# Substitutions in a nanobody designed against an FeS cluster biogenesis domain-containing protein

The target was an FeS cluster biogenesis domain-containing protein from Clostridia.

Target sequence: MLDWIETRPIVKALLENERNSNSGKYNGERCFLTAYQIAILVDKENPEVRGKLPIGGKGVGPDSFSRQIAWHLSQEIDGEYFEGKLEIGFFSQSGLEDFTFDGGHQPSLNEFSMFRLREI

Starting nanobody, numbered sequentially along the chain: QVQLVESGGGLVQAGGTLKLSCAASGSTEGIYIMAWYRQAPGKQRELVASIFDDDDTMYADSVKGRFTISKDNAENTLYLRMNSLKPEDTAVYYCKALRVLRGEQGVYWGQGTQVTVSS

In silico complex, binder last:
Amino acid sequence: MLDWIETRPIVKALLENERNSNSGKYNGERCFLTAYQIAILVDKENPEVRGKLPIGGKGVGPDSFSRQIAWHLSQEIDGEYFEGKLEIGFFSQSGLEDFTFDGGHQPSLNEFSMFRLREI
Amino acid sequence: QVQLVESGGGLVQAGGTLKLSCAASGSTEGIYIMAWYRQAPGKQRELVASIFDDDDTMYADSVKGRFTISKDNAENTLYLRMNSLKPEDTAVYYCKALRVLRGEQGVYWGQGTQVTVSS
């Protein structure tokens, strides 16, 4: 089982800082990240948090880092920690033959859920 | 608007079995996750199990192998089958639904059903 109390502040900081553009040339709104991307980005800077869990991806079992992140974030929608600002959406699986994430795997199942912390 | 009503709670001896139901009504289109939570006196509400719209399930470590979450889409009803019950499972059990449809998201809770496991 993922240690969500330890992991949650790292995920929150990631969602707070992920924007479409910081250059001022494009829309600078906070982006949605898929649960799979969140897992990859958290693991890159915080590998101890994932521990022995597989990161996730197609063909990986249900107890992966990415799937547990998706599960916990989905339960936090009405929670106080994210102050009601957590939004959920769904990344389409259509047309993804030329689309890969770090690690060369594609998301599956609830790893296609995506999350953003909206600004007021 | 989604209404959730739990039933099936009661008093049971340790080692026993109980099946909880949660009937969903109202605007049930777009329910993405349904879940069971529980709250023991003086403790925070904790997640027990969840089921996604594609039937994927997740369980808290404390109940894995003992509890089974399921749903009946035709009846709009969520279930929790609880086997090998322990006194530590004593709590009010709550049903929760997350609905996501047409750019809106809503979280709905039932009023809860008491489960008491005696030694």

All structures and binding effects described here were computed, and none was measured.

## CDR2 and its surroundings

The first variant carried T57->A in CDR2 and, according to the prediction, bound about as well as the starting design. Neither threonine nor alanine kept a lasting contact with the target, which suggested that the hydroxyl group contributed little there. The starting design remained the reference, the best design so far against which each variant was compared.

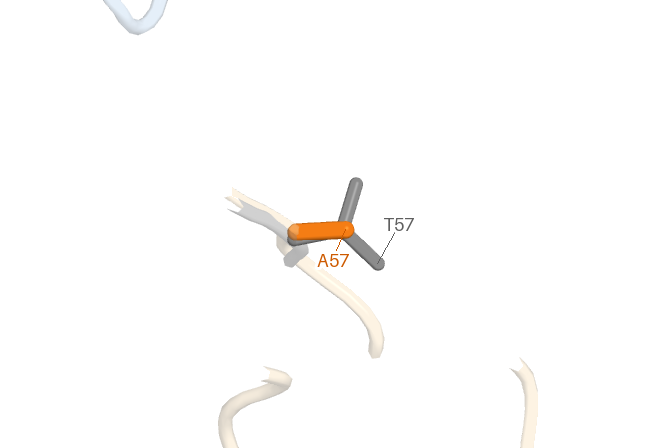
T57->A, with the old side chain in gray and the new one in orange; target residues, blue in the close-ups, are too distant to appear here. The close-ups each come from a single predicted structure, whose polar contacts are dashed; the discussion ignores those that don't recur across predictions.

With I33->L in CDR1 and F52->Y and T57->A in CDR2, predicted affinity rose far above that of the reference. F52 had rested against target W71 and N110, whereas Y52 lay against N110 and hydrogen-bonded to it, a natural pairing of hydroxyl and amide. L33, like isoleucine, only grazed target S74 and Q75, while binder K96 and W109 lost their bonds to target D78. The new hydrogen bond was a plausible cause of the gain, although this variant did not isolate it. All three substitutions were carried forward.

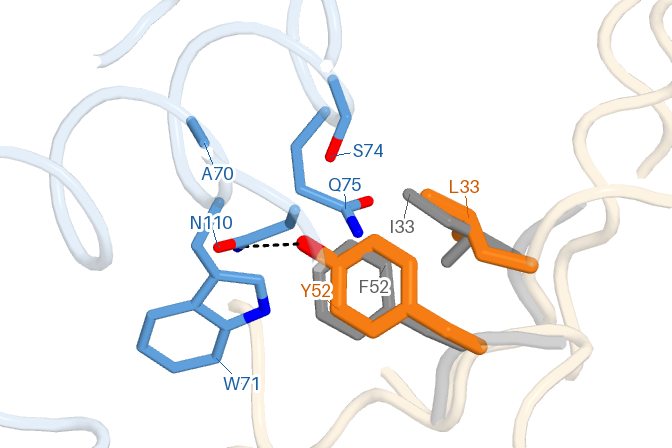
F52->Y and I33->L beside target A70, W71, S74, Q75 and N110.

Modelled binding for the combination of Y52->F and D54->W in CDR2 with K96->R in CDR3 showed a large loss. F52 gave up the contacts with target N110, and W54, like the aspartate before it, hardly reached the target. R96 bonded to target S74, Q75 and D78, but binder Y37 no longer lay against Q75. The added polar contacts apparently could not offset the losses, though no single substitution could be blamed. The reference was retained.

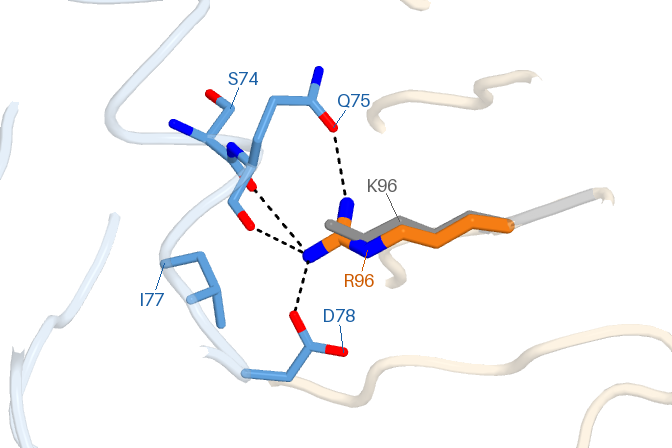
K96->R with target S74, Q75, I77 and D78.

## CDR1 and the face toward the target's W71 helix

The E29->S variant, altered in CDR1, was predicted to bind much like the reference and was not adopted. Neither side chain engaged the target consistently. Binder K96 and W109 regained their bonds to target D78, which suggested that these bonds were not enough in themselves to improve a design.

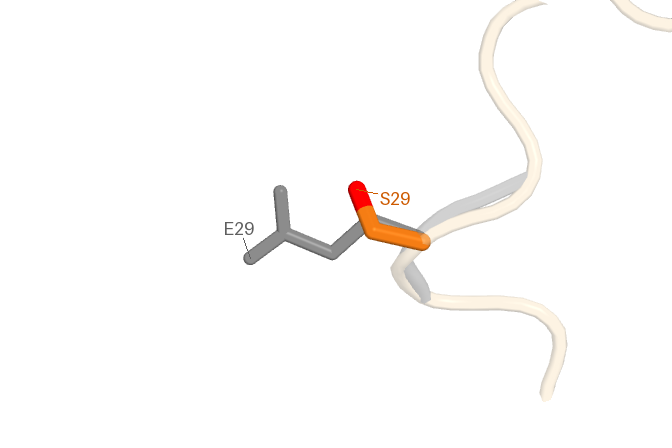
E29->S, with no target residue near enough to be shown.

The computed affinity of the A35->K variant, also altered in CDR1, sank far below that of the reference. Alanine had only brushed target Q75. Lysine formed hydrogen bonds to target S74, and other polar contacts appeared elsewhere, but framework Y37 of the binder lost both its hydrogen bond and its packing with Q75, and binder Y32 left target I88. The long, charged side chain probably crowded a closely fitted region, and alanine was kept.

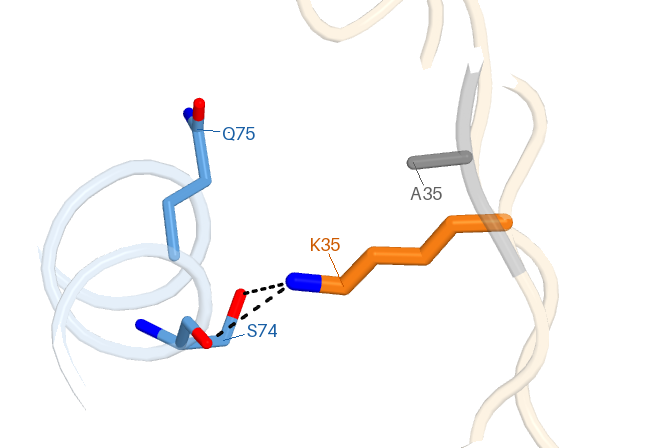
A35->K next to target S74 and Q75.

For Y52->M in CDR2, the binding calculation returned a large loss relative to the reference. Methionine lay against target W71 and N110 but did not reproduce the tyrosine's hydrogen bond to N110. The salt bridge from binder K64 to target D63 also disappeared, as did the contact of binder Q105 with target I77. Flexible hydrophobic bulk thus seemed a poor replacement for a rigid ring bearing a hydroxyl, and Y52 stayed.

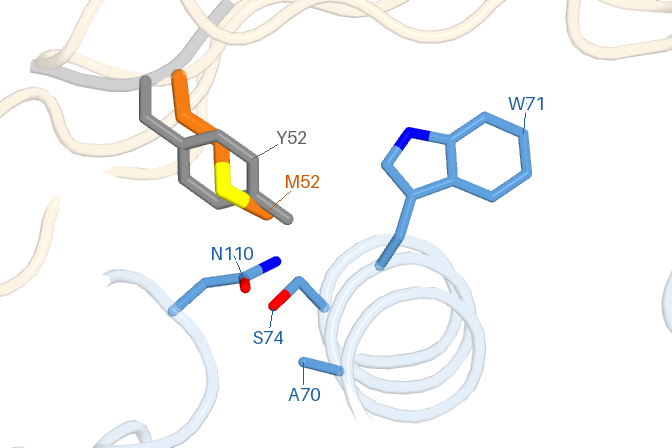
Y52->M among target A70, W71, S74 and N110.

## Around target D78, R67 and Q75

According to the prediction, the G106->S variant in CDR3 bound better than the reference, which it replaced. Glycine had made marginal contact with target D78, and serine had no persistent partner, so direct contacts did not explain the gain. The adjacent binder Q105 settled against target I88, and binder K96 and W109 recovered their bonds to D78. Serine may have restricted the loop's flexibility in a favorable conformation.

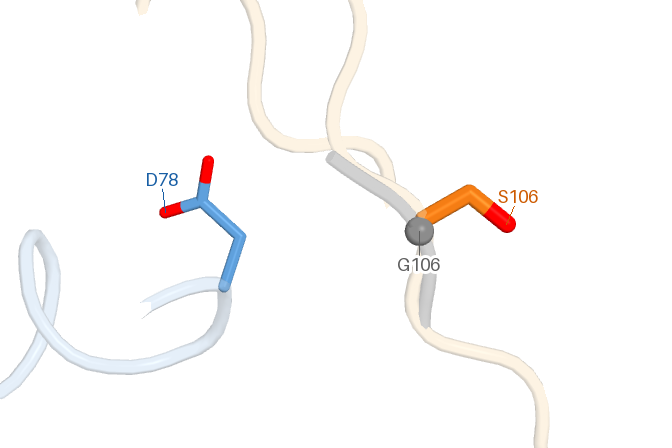
G106->S near target D78.

Predicted affinity fell below that of the new reference with D56->S in CDR2. Aspartate had formed a salt bridge with target R67 and leaned against target L109, whereas serine kept only a glancing contact with R67. Since no other contacts changed, the loss of charge pairing and of the nearby packing was the likely cause. The substitution was discarded.

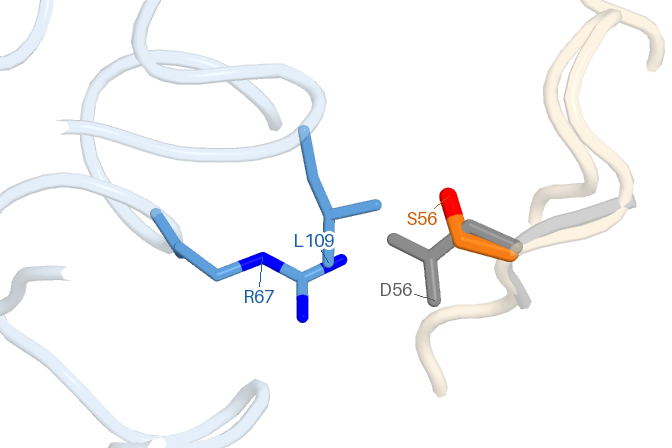
D56->S with target R67 and L109.

When binding was modelled for A35->S in CDR1, the result was a gain over the reference. Serine turned alanine's slight contact with target Q75 into a hydrogen bond and left the other contacts intact. Together with the lysine result, this suggested that the position had room for a small polar group able to reach the glutamine without displacing binder Y37. This variant became the reference.

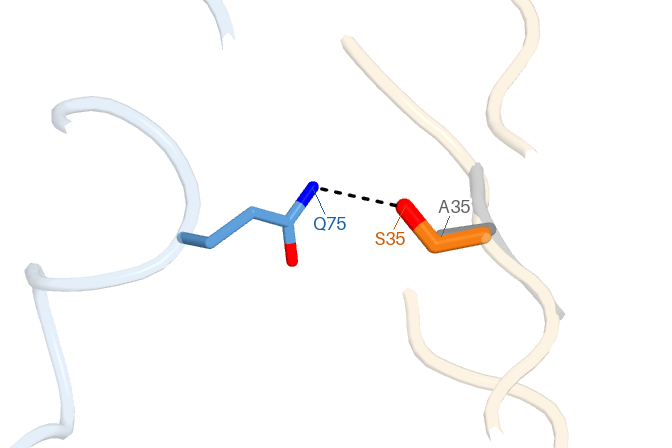
A35->S beside target Q75.

The D56->E variant was predicted to bind about as well as the reference. Glutamate, one methylene longer, preserved both the salt bridge to target R67 and the packing against target L109. In light of the serine result, negative charge appeared to matter more than exact length at this CDR2 position. Aspartate was retained.

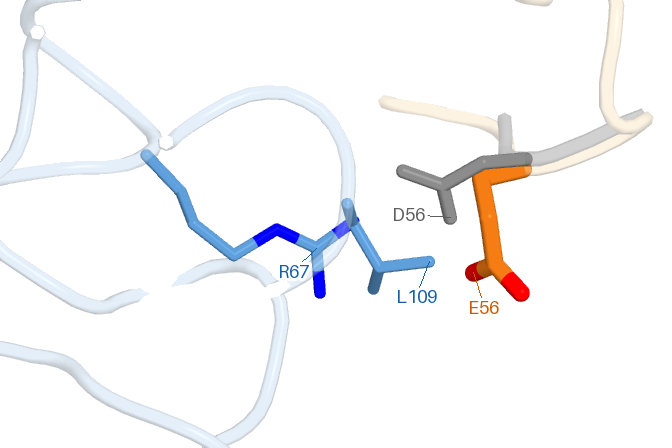
D56->E with target R67 and L109.

## The loops facing target I88, F90 and N110

The expected affinity of the L101->Y variant stayed level with that of the reference. Although this CDR3 position adjoined binder V100, which lay against target I88 and F90, neither leucine nor tyrosine held a stable contact. The aromatic ring apparently found no surface to cover, and it was not carried forward.

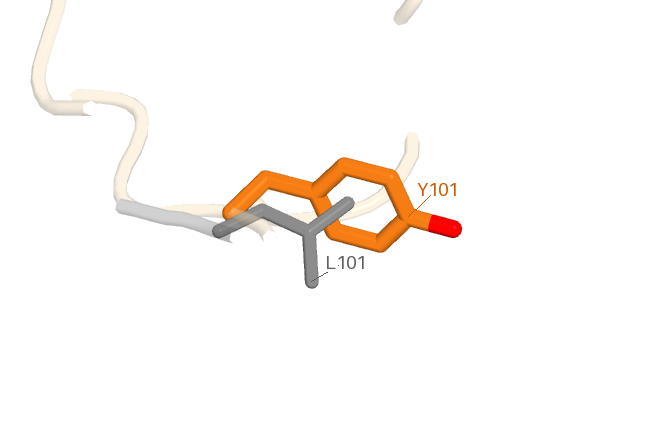
L101->Y, with no target residue within drawing distance.

Computed binding for Y32->I in CDR1, D54->E in CDR2 and V100->S in CDR3, made together, showed a large loss. Y32 and V100 had each covered target I88 and F90, two hydrophobic strand residues. I32 reached only F90, S100 scarcely met I88, and E54 had no regular partner. Binder Y52 also shifted from target N110 to F90, losing its hydrogen bond. Poorer burial of the hydrophobic patch was a reasonable explanation, but the three effects could not be separated, and none of the substitutions was kept.

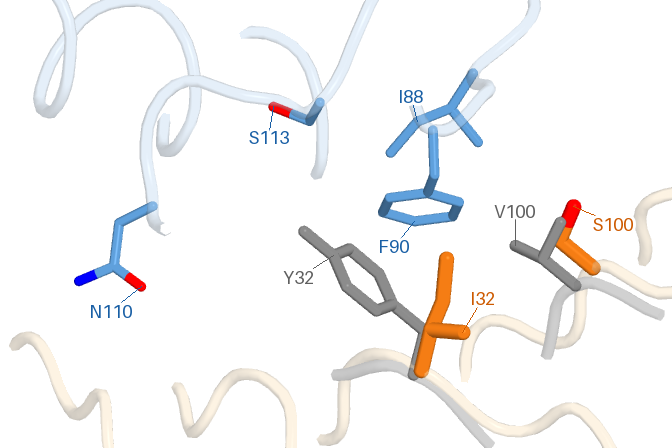
Y32->I and V100->S with target I88, F90, N110 and S113.

A variant combining S50->L and Y52->L in CDR2 with K96->N in CDR3 was predicted to bind far worse than the reference. The leucines still lay against target W71 and N110, respectively, but the hydrogen bonds from S50 to target W71 and Q75 and from Y52 to N110 were gone. The shorter, neutral N96 lost lysine's hydrogen bonds to Q75 and its salt bridge to target D78. Packing alone seemed unable to replace this polar network, although each substitution's share was unknown. The reference stood.

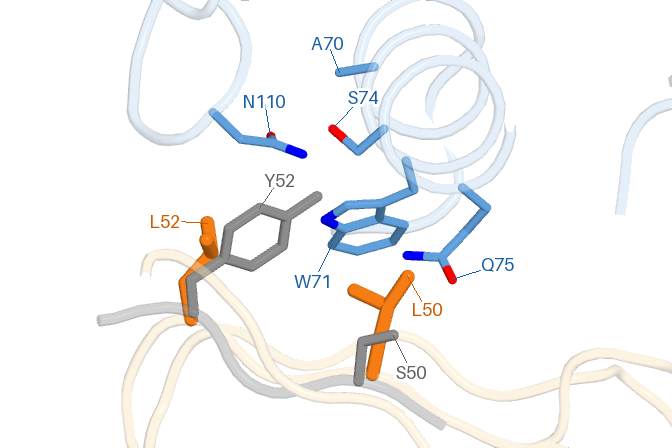
Y52->L and S50->L among target A70, W71, S74, Q75 and N110.

## The CDR2 flank and the surface around target I77

With the reversion A57->T in CDR2, modelled affinity remained close to that of the reference. Threonine came just within reach of target P62 and R67, where alanine had made no sustained contact. This agreed with the first variant and implied that the earlier triple substitution owed its gain to position 33, position 52 or both. Alanine was left in place.

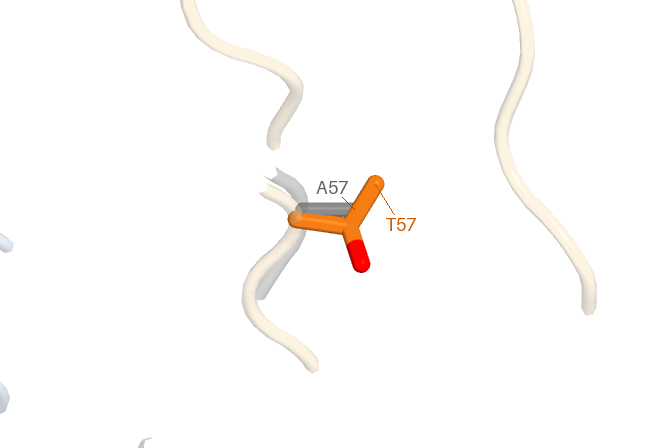
A57->T, with no target residue close enough to be drawn.

The binding prediction for L98->R in CDR3 was a large loss relative to the reference. Leucine had sat against target I77, in a pairing of two aliphatic side chains. The variant could not be placed reliably on the target, so no contacts could be assigned to arginine. Burying a long, charged group against isoleucine was presumably costly, and leucine was kept.

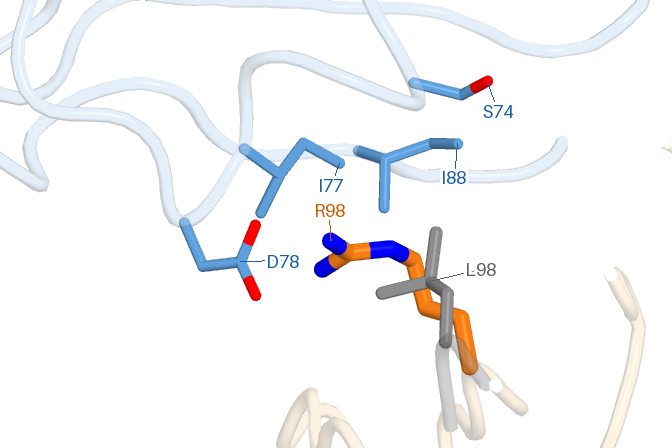
L98->R with target S74, I77, D78 and I88.

According to the prediction, the Y59->R variant in CDR2 bound much as the reference did, and it was not adopted. Both side chains merely skirted target W71. In contrast to position 98, this peripheral site probably accepted arginine because the charge could remain in solvent.

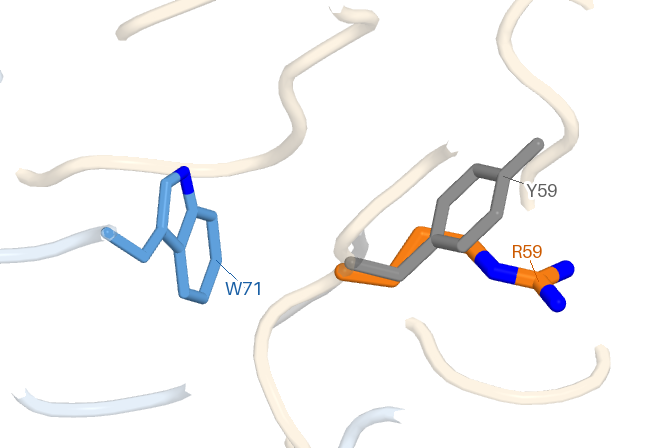
Y59->R near target W71.

Predicted affinity dropped far below that of the reference with Y32->D, Y52->R and V107->F, one substitution in each CDR. In the reference, Y32 covered target I88 and F90, Y52 bonded to target N110, and V107 rested on target I77 and D78. No dependable model of the variant complex emerged, so the cause remained uncertain. Exchanging two aromatic rings for charged groups may have disrupted packing, and phenylalanine may have been too bulky. The variant was set aside.

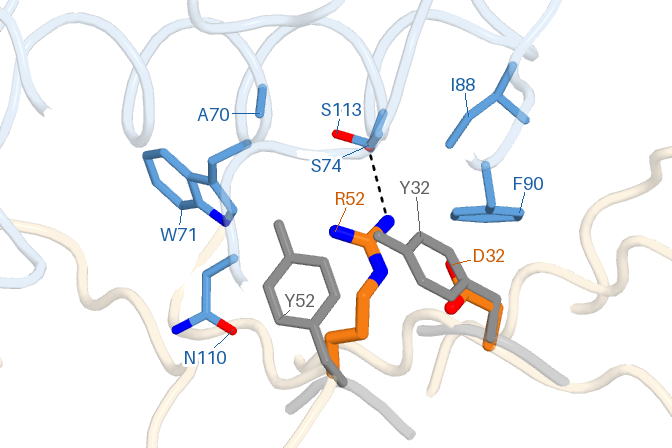
Y52->R and Y32->D with target A70, W71, S74, I88, F90, N110 and S113.

## The interface as a whole

The best design carried I33->L, A35->S, F52->Y, T57->A and G106->S. It was predicted to bind far better than the starting nanobody, and its interface was modelled with confidence.

Final sequence: QVQLVESGGGLVQAGGTLKLSCAASGSTEGIYLMSWYRQAPGKQRELVASIYDDDDAMYADSVKGRFTISKDNAENTLYLRMNSLKPEDTAVYYCKALRVLRGEQSVYWGQGTQVTVSS

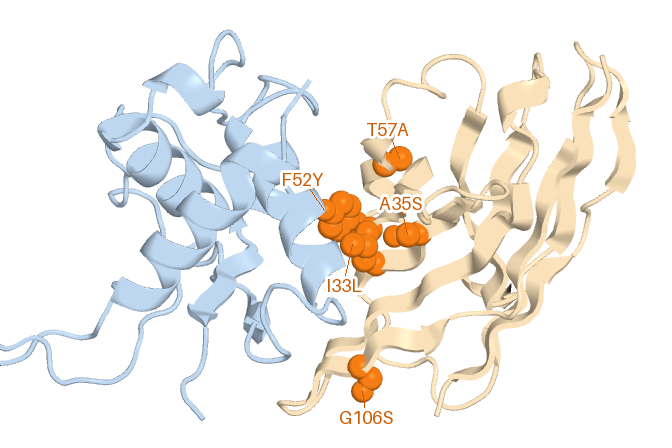
The final complex, with the target in pale blue, the binder in pale orange and the side chains that differ from the start as orange spheres.

The predictions favored a binder that surrounded target Q75 with hydrogen-bonding side chains, here S35, Y37, S50 and K96, while binder L47 and M58 lay against target W71 on the same helix. Position 35 did best with a small polar residue. Tyrosine was preferred at binder position 52, opposite target N110, and either acidic residue served at position 56, opposite target R67. The hydrophobic surface of target I77, I88 and F90 was matched by aromatic or aliphatic residues at binder positions 32, 98, 100 and 107, although only position 98 was tested alone. Serine was favored over glycine at binder position 106, perhaps through loop conformation.

Binder positions 29, 57, 59 and 101 tolerated the substitutions tried but gained nothing from them. The predictions disfavored long, positively charged residues at positions 35 and 98, methionine at 52 and loss of the acid at 56. They also disfavored combinations that uncovered the hydrophobic patch or stripped hydrogen bonds from target Q75 and N110.